Designing a minibinder for a HEAT repeat protein from Bacteroidota

Target sequence: MCIDKVLSDIIAIKNGFQHILDGADGILSTYSKEQCFEFALELFKHEAYQARMLATTVLGRLATTNDDALYFLKEQVSTDENWRVQEMLAKAFDEVCKRRGYEMSLSLIEEWINDDNRM

Starting binder sequence: NEIDFDKLFDRIFELIKKVIKKGKVSDKARPFAIILMGIFGSLYSDISDSDSKERAREFFDELKELYPEYREKSEFPPNPAFENRLNSILEKIS

Here is the predicted structure of the unmutated complex.
């Protein structure tokens, strides 16, 4: 599995998200969780929104158990202006909520909303 | 094993209202509305009893009354991600 190949394939596709989900599945099945986290941070620096969507998807899967991934979603992905990335963020939180539970997930979001310096 | 759906819906509703209020002041609040809509949809999909489903529908009716006002008063343009989430919930409820 080559990350550059995955990236080039998804950038060629303008709409939809299934190709992003498939790319994330490939990355997560090929590399360790620690490697996936590092790849996602680098992917999120990319100017192409598809790369940032891929990063968001990978981070969402990791964030079910990894608090650093969850923090990155909160601090960096949540500020993305691209509506497709915002939609991927919401899909990522669907997974987080399923694994961490509704009460914990809502408490986290409430803390983020109450942080007036970042809102 | 047991989920207090009424409590969670009340909490989601209050948080969405807070985000809408902040969204009039700050664009940074907008993504949280999209996230909370997603959590609402997931929670609705987990409901198995009719009383909780009816409560969720009443809650969504209240949310729909906020949407026209939110969209017209918002300082940011219509958001396709938010509308996609809203439509997804409408399909689940209908």
């Amino acid at each position: 599995m080559c990350i550059d190949k995955v990236l080039s394939d998804i950038i060629a596709i303008k709409n939809g998200f299934q190709h992003i989900l498939d790319g994330a599945d490939g990355i997560l099945s090929t590399y360790s969780k620690e490697q996936c986290f590092e790849f996602a941070l680098e992917l999120f620096k990319h100017e192409a929104y598809q790369a940032r969507m891929l990063a968001t998807t990978v981070l969402g899967r990791l964030a079910t158990t990894n608090d650093d991934a969850l923090y990155f979603l909160k601090e960096q992905v949540s500020t993305d202006e691209n509506w497709r990335v915002q939609e991927m963020l919401a899909k990522a939180f669907d997974e987080v909520c399923k694994r961490r539970g509704y009460e914990m997930s809502l408490s986290l979001i409430e803390e983020w909303i109450n942080d007036d310096n970042r809102m | 094993n047991e989920i207090d759906f009424d409590k969670l819906f009340d909490r989601i509703f209050e948080l969405i209202k807070k985000v809408i209020k902040k969204g009039k002041v700050s664009d940074k609040a907008r993504p949280f509305a999209i996230i909370l809509m997603g959590i609402f949809g997931s929670l609705y999909s987990d409901i198995s009893d009719s009383d909780s489903k009816e409560r969720a529908r009443e809650f969504f009716d209240e949310l729909k009354e906020l949407y026209p006002e939110y969209r017209e008063k918002s300082e940011f343009p219509p958001n396709p991600a938010f509308e996609n989430r809203l439509n997804s919930i409408l399909e689940k409820i209908s």

Every structure and every effect on binding described here is a computed estimate, and none has been measured.

With the starting binder as the template, does replacing its Ala81 with Val, in helix 4, leave it with less affinity for the target?

Prediction: Yes, it retains less. Val still rests against target Glu87, but binder Asn84 loses its hydrogen bond to that residue and binder Arg85 lets go of target Ala90. The branched side chain may nudge the helix out of place.

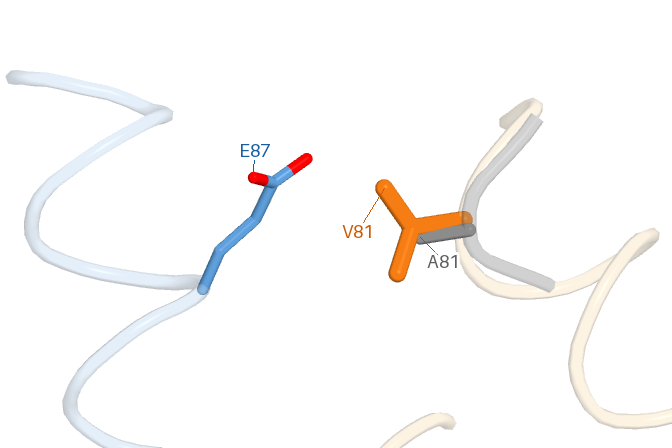
Ala81 to Val beside target Glu87, with the old binder laid onto the new pose, the old side chain gray, the new one orange and target residues blue. Here and below, any dashes link polar atoms that lie close in one sampled model; the discussion ignores those that don't recur across predictions.

Can a binder with Leu8 to His, Phe32 to Tyr, Ile39 to Tyr and Asn79 to Tyr out-bind the template?

Prediction: No, it falls far short, and no reliable bound arrangement emerges. In the template, Leu8 and Ile39 both lean on target Tyr102, Phe32 covers target Trp112 and Ile113, and Asn79 hydrogen-bonds to target Gln86. Added polar groups and bulk may suit these mostly nonpolar contacts poorly, but no single replacement can be blamed.

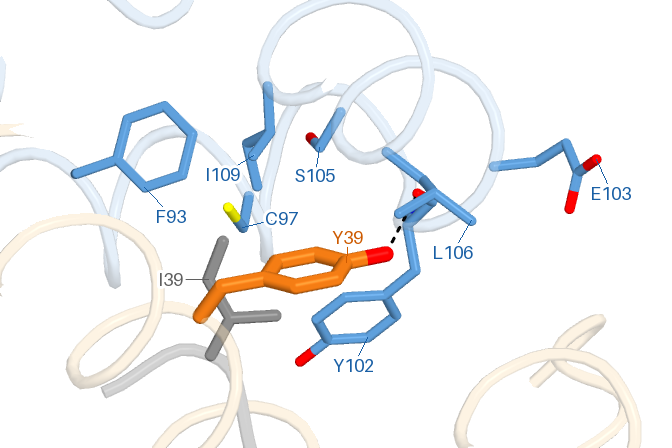
Ile39 to Tyr among target Phe93, Cys97, Tyr102 and Leu106.

Suppose helix 1 carries Leu15 to Tyr. Does the binder become a poorer one?

Prediction: Yes, a much poorer one, with no dependable placement on the target. Leu15 lies against target Leu106, Glu110 and Ile113, where a long, rigid ring probably lacks room.

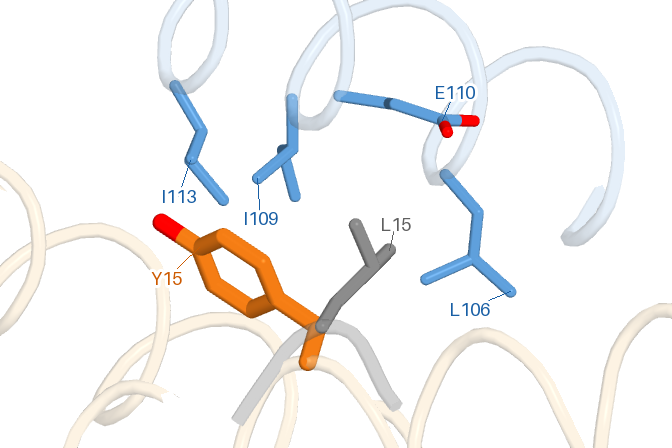
Leu15 to Tyr, laid onto the earlier pose, near target Leu106, Glu110 and Ile113.

What is the joint impact of Arg11 to Tyr, Lys22 to Arg, Lys28 to Glu and Asn84 to Asp?

Prediction: Binding strength drops sharply, and the docking becomes uncertain. Binder Arg11 forms a salt bridge with target Glu110, which Tyr cannot do, and Asp84 would bring a negative charge up to target Glu87. Either could matter, though this step cannot separate them from the changes at binder Lys22, which holds target Ile113, and Lys28, which only grazes the target.

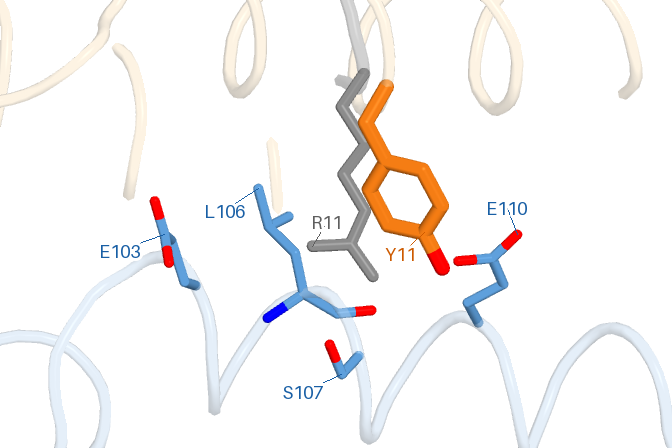
Arg11 to Tyr, laid onto the earlier pose, near target Leu106, Ser107 and Glu110.

Does the variant with Ile35 to Arg, in helix 2, retain less affinity than the template?

Prediction: Yes, far less, and the model cannot settle on a complex. Binder Ile35 nestles among target Leu89, Phe93 and Ile109. Burying a charge there means stripping away its water with little in return, which likely explains the loss.

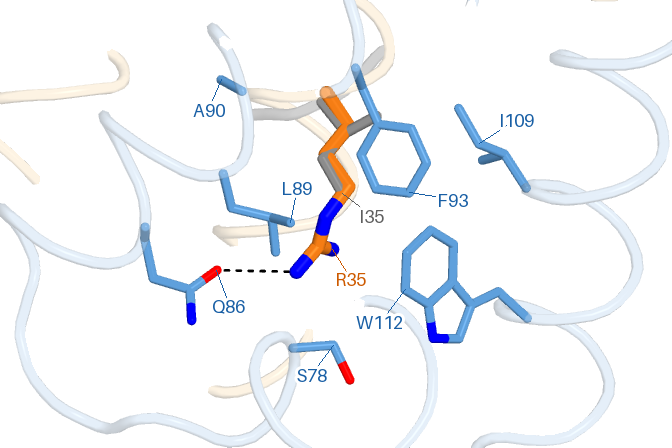
Ile35 to Arg among target Leu89, Phe93, Ile109 and Trp112.

Can the Leu15 to Arg variant out-bind the template?

Prediction: No, it falls well short and has no trustworthy binding position. Target Glu110 might seem a good partner for Arg, but binder Leu15 also covers target Leu106 and Ile113. Together with the Tyr result, this suggests a site suited to a compact, nonpolar side chain.

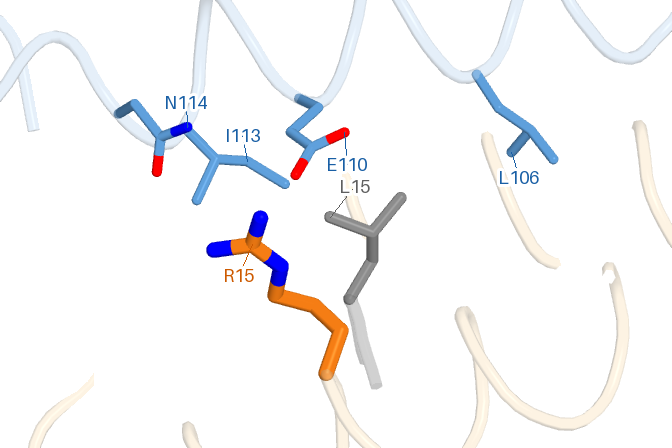
Leu15 to Arg, laid onto the earlier pose, near target Leu106, Glu110 and Ile113.

Suppose the binder has Ile12 to Met, Asn79 to Pro, Ala81 to Leu and Asn84 to His. Is it a poorer binder?

Prediction: Yes, a poorer one. None of the new side chains keeps a lasting hold, whereas the old ones reached target Leu106, Gln86 and Glu87. Binder Pro80 and Arg85 also come away from target Trp83 and Ala90, so helix 4 appears to loosen. A new hydrogen bond from binder Ser42 to target Asp94 evidently does not compensate.

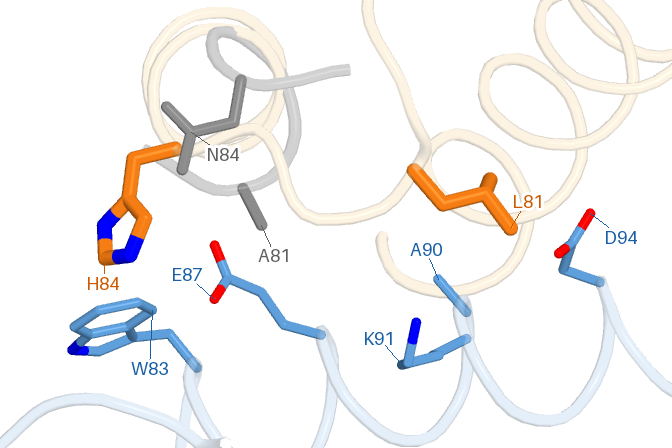
Ala81 to Leu and Asn84 to His, with the old binder laid onto the new pose, near target Trp83, Glu87 and Ala90.

How do Lys28 to Glu, Ala29 to Pro, Leu43 to Phe and Pro80 to Gly together affect binding?

Prediction: Binding strength decreases greatly, leaving no convincing complex. Binder Leu43 sits on target Tyr102 and Pro80 on target Trp83, while Lys28 and Ala29 have little or no contact. Pro could disturb helix 2, Gly gives up packing, and Phe needs extra space, so several causes are plausible.

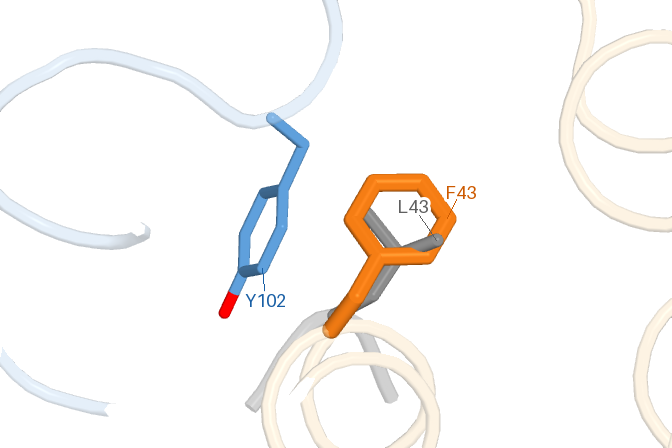
Leu43 to Phe beside target Tyr102.

Does the Ile39 to Trp variant retain less affinity than the template?

Prediction: Yes, much less, and its position on the target is unresolved. Binder Ile39, in helix 2, fits between target Cys97, Tyr102 and Leu106. Trp is hydrophobic too, so its size and shape are the likely problem.

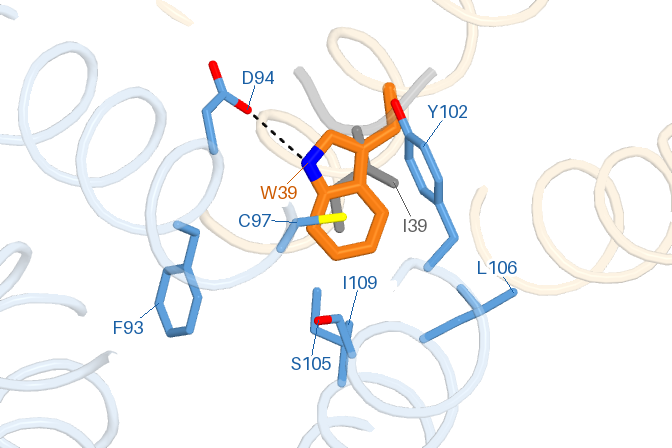
Ile39 to Trp among target Phe93, Cys97, Tyr102 and Leu106.

Can Leu43 to Phe, on its own, let the binder out-bind the template?

Prediction: No, it falls far short, again without a credible docking. Binder Leu43, in helix 2, lies against target Tyr102, with a backbone hydrogen bond joining the pair. Two aromatic rings can stack well, but here a stiff ring probably cannot fit. This replacement alone would be enough to account for the loss in the earlier group containing it.

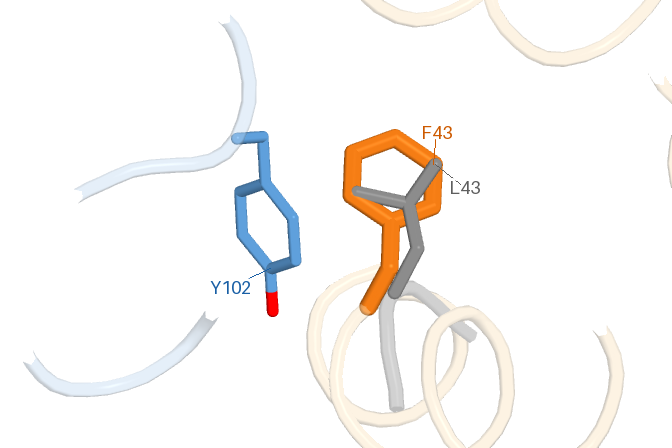
Leu43 to Phe as a single replacement, next to target Tyr102.

Suppose helix 1 carries Leu8 to Gly. Does the binder become a poorer one?

Prediction: Yes, a far poorer one, whose bound arrangement is in doubt. Gly removes the side chain that rests on target Tyr102 and Glu103, and it also tends to destabilize helices. Both effects may contribute.

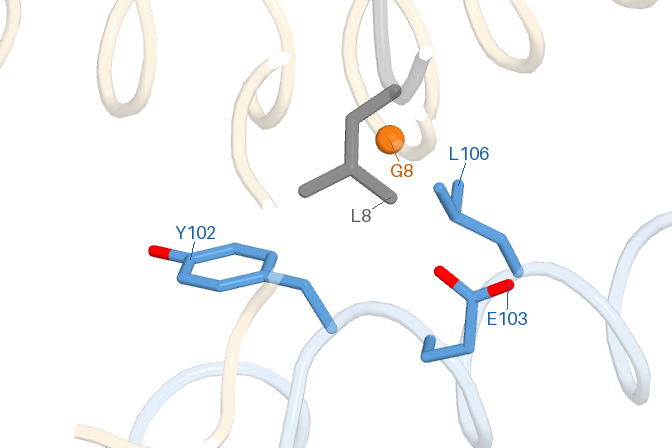
Leu8 to Gly near target Tyr102, Glu103 and Leu106.

What is the impact of Leu36 to Met, in helix 2?

Prediction: Binding strength decreases. Met touches target Ile109 just as Leu does, but the surroundings shift. Binder Leu15 and Pro31 pick up target Ile109 and Trp112, while binder Leu8, Ile35 and Pro80 lose target Glu103, Leu89 and Trp83, respectively. These exchanges do not clearly explain the decline.

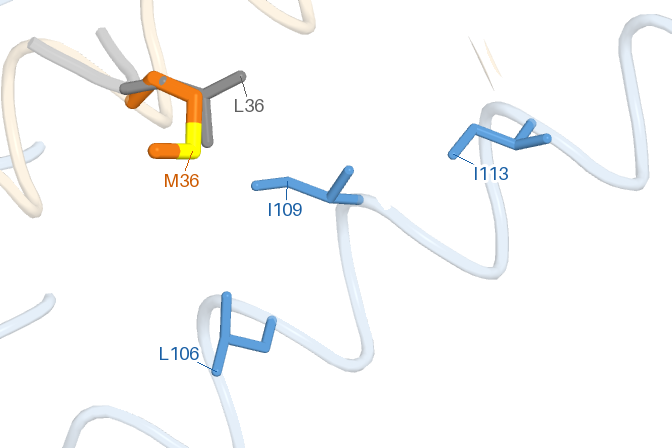
Leu36 to Met near target Leu106, Ile109 and Ile113.

Does a binder with Leu8 to Ser, Leu15 to Ile, Ala81 to Tyr and Asn84 to Gln retain less affinity than the template?

Prediction: Yes, far less, and no clear binding mode is found. Ser shortens the side chain facing target Tyr102, recalling the Gly result, and Ile reshapes the one facing target Ile113. The other replacements enlarge residues next to target Glu87. Their separate effects are unknown.

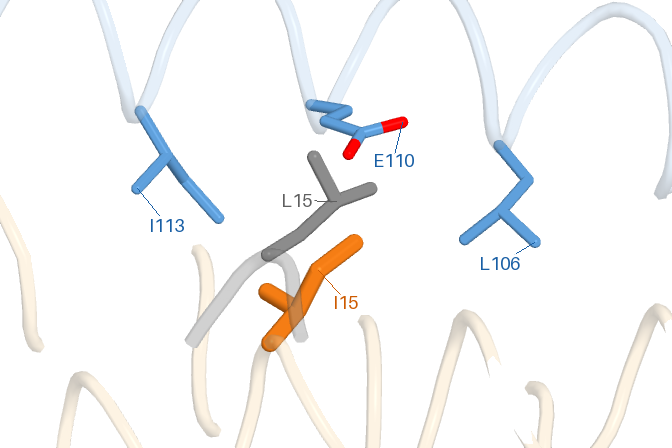
Leu15 to Ile near target Leu106, Glu110 and Ile113.

Can the Leu43 to Met variant out-bind the template?

Prediction: Yes, it can, and it becomes the new template. Met keeps the packing against target Tyr102, although the backbone hydrogen bond is not seen in this comparison. Binder Leu8 gains target Leu106, while binder Ile39 slips off Tyr102. A slim, flexible chain may adapt to the tyrosine better than branched Leu or rigid Phe.

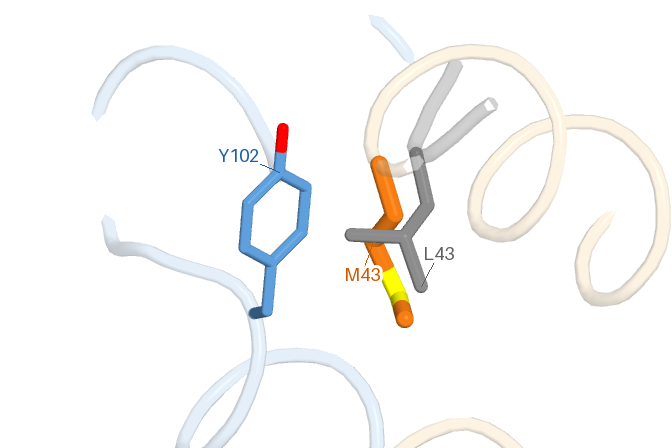
Leu43 to Met beside target Tyr102.

Suppose this template also carries Arg85 to Tyr, in helix 4. Does it become a poorer binder?

Prediction: Yes, a much poorer one. Arg forms a salt bridge with target Asp94 and hydrogen-bonds to the backbone of target Ala90, whereas Tyr merely rests on Ala90. Losing those polar links probably outweighs gains elsewhere, including a salt bridge from binder Lys18 to target Glu110.

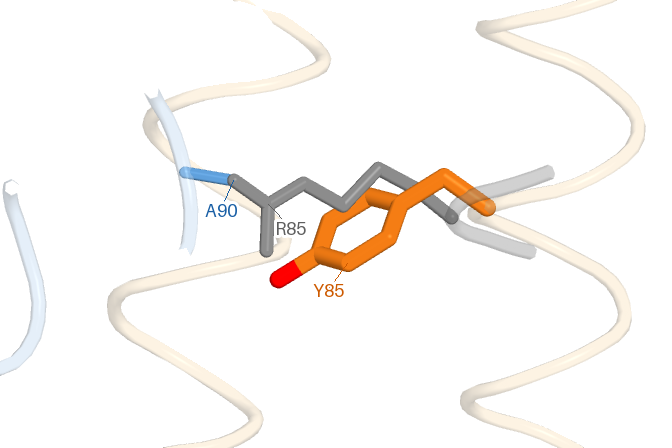
Arg85 to Tyr near target Ala90, with the old binder laid onto the new pose.

How does Asp46 to Lys, in helix 2, affect binding?

Prediction: Binding strength falls steeply. Lys still hydrogen-bonds to target Tyr102 but no longer packs against it, and binder Leu8 loses target Leu106. The charge reversal may also be unwelcome near target Lys98, which pairs with Asp46 in the starting complex.

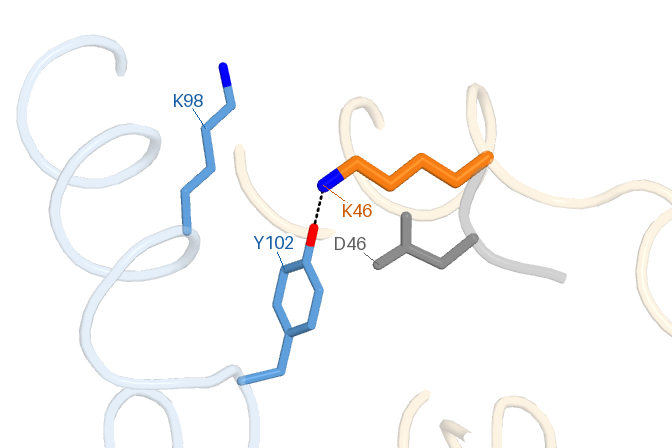
Asp46 to Lys near target Lys98 and Tyr102.

Does a binder with Arg11 to Gln, Leu15 to Met, Val19 to Lys and Gly38 to Ser retain less affinity than the template?

Prediction: Yes, far less, and it cannot be placed with any certainty. Gln cannot reproduce the salt bridge to target Glu110, while Met and the charged Lys alter the nonpolar cover over target Ile113. Binder Gly38 only brushes target Asp94. The changes in helix 1 are plausible causes, but none is tested alone.

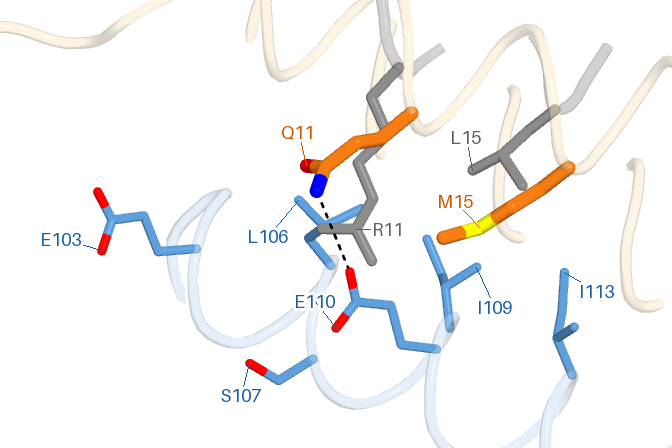
Leu15 to Met and Arg11 to Gln near target Leu106, Ser107, Glu110 and Ile113.

Can a binder with Phe32 to Ile, Ile34 to Ala, Gly38 to Ser and Pro80 to Lys out-bind the template?

Prediction: Yes, it can, and all four replacements join Met43 in the template. Binder Ile32 keeps target Trp112 and Ile113 but gives up target Met119, Ala34 has only a faint contact with target Ala90, and Lys80 stays on target Trp83. Binder Ser38 hydrogen-bonds to target Asp94 and the Ala90 backbone, the very links that binder Arg85 now loses.

Nearby, binder Ile35 reaches target Trp112, Ile39 regains target Tyr102, and Ser42 bonds to target Asp94. Smaller side chains at 32 and 34 may let helix 2 settle closer, but the credit belongs to the group. Ser38 also appears in the previous step, so it does not guarantee a gain.

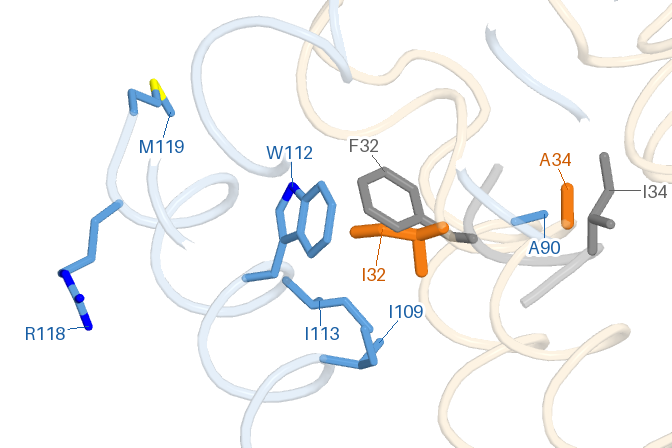
Phe32 to Ile and Ile34 to Ala near target Ala90, Trp112, Ile113 and Met119.

Suppose the binder now has Arg11 to Tyr, Leu36 to Lys, Ser38 to Tyr and Ile39 to Glu. Is it a poorer binder?

Prediction: Yes, a far poorer one, with no reliable complex. Lys and Glu put charges where the template covers target Ile109, Phe93 and Leu106. The tyrosines displace the binder's partners for target Glu110 and Asp94. Any of these could be costly.

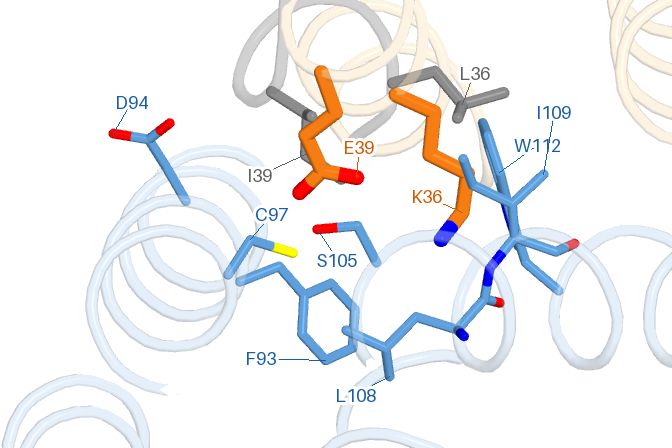
Ile39 to Glu and Leu36 to Lys near target Phe93, Cys97 and Ile109.

The best design overall carries Phe32 to Ile, Ile34 to Ala, Gly38 to Ser, Leu43 to Met and Pro80 to Lys. It is predicted to bind far better than the starting binder, and its interface is modelled with confidence.

Final binder sequence: NEIDFDKLFDRIFELIKKVIKKGKVSDKARPIAAILMSIFGSMYSDISDSDSKERAREFFDELKELYPEYREKSEFPPNKAFENRLNSILEKIS

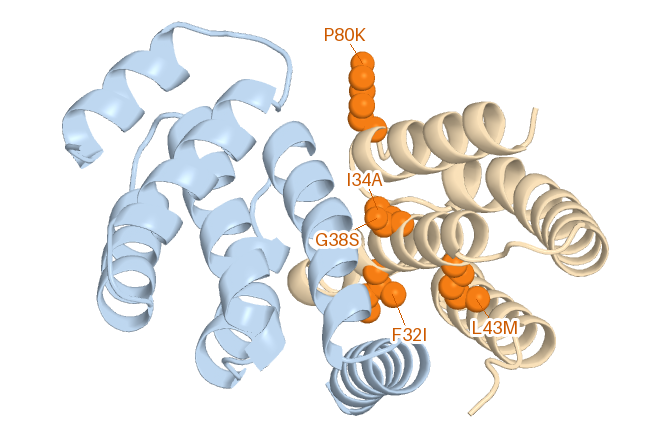
The whole final complex, with the target pale blue, the binder pale orange and the side chains that differ from the start as orange spheres.

The predictions favor medium-sized aliphatic side chains over the target's hydrophobic surface, which runs from Leu89 and Phe93 through Leu106 and Ile109 to Trp112 and Ile113. Binder Leu15, Ile35, Leu36 and Ile39 carry this core, supported by Leu8, Ile12, Val19 and Ile32. Around target Tyr102, they favor flexible Met at binder position 43 and Asp at 46.

At the edges, the favored design pairs binder Arg11 with target Glu110, and Ser38 and Ser42 with target Asp94, though these residues are not tested individually. In helix 4, the predictions prefer a small Ala81 and an Arg85, which in the final model joins Asn84 in holding target Glu87.

They argue against large rings at binder positions 15, 39 and 43, charges at 15 and 35, stripping the side chain from 8, reversing the charge at 46, and Tyr at 85. Even a mild replacement such as Leu36 to Met is predicted to weaken binding, so shape appears to matter here alongside hydrophobicity.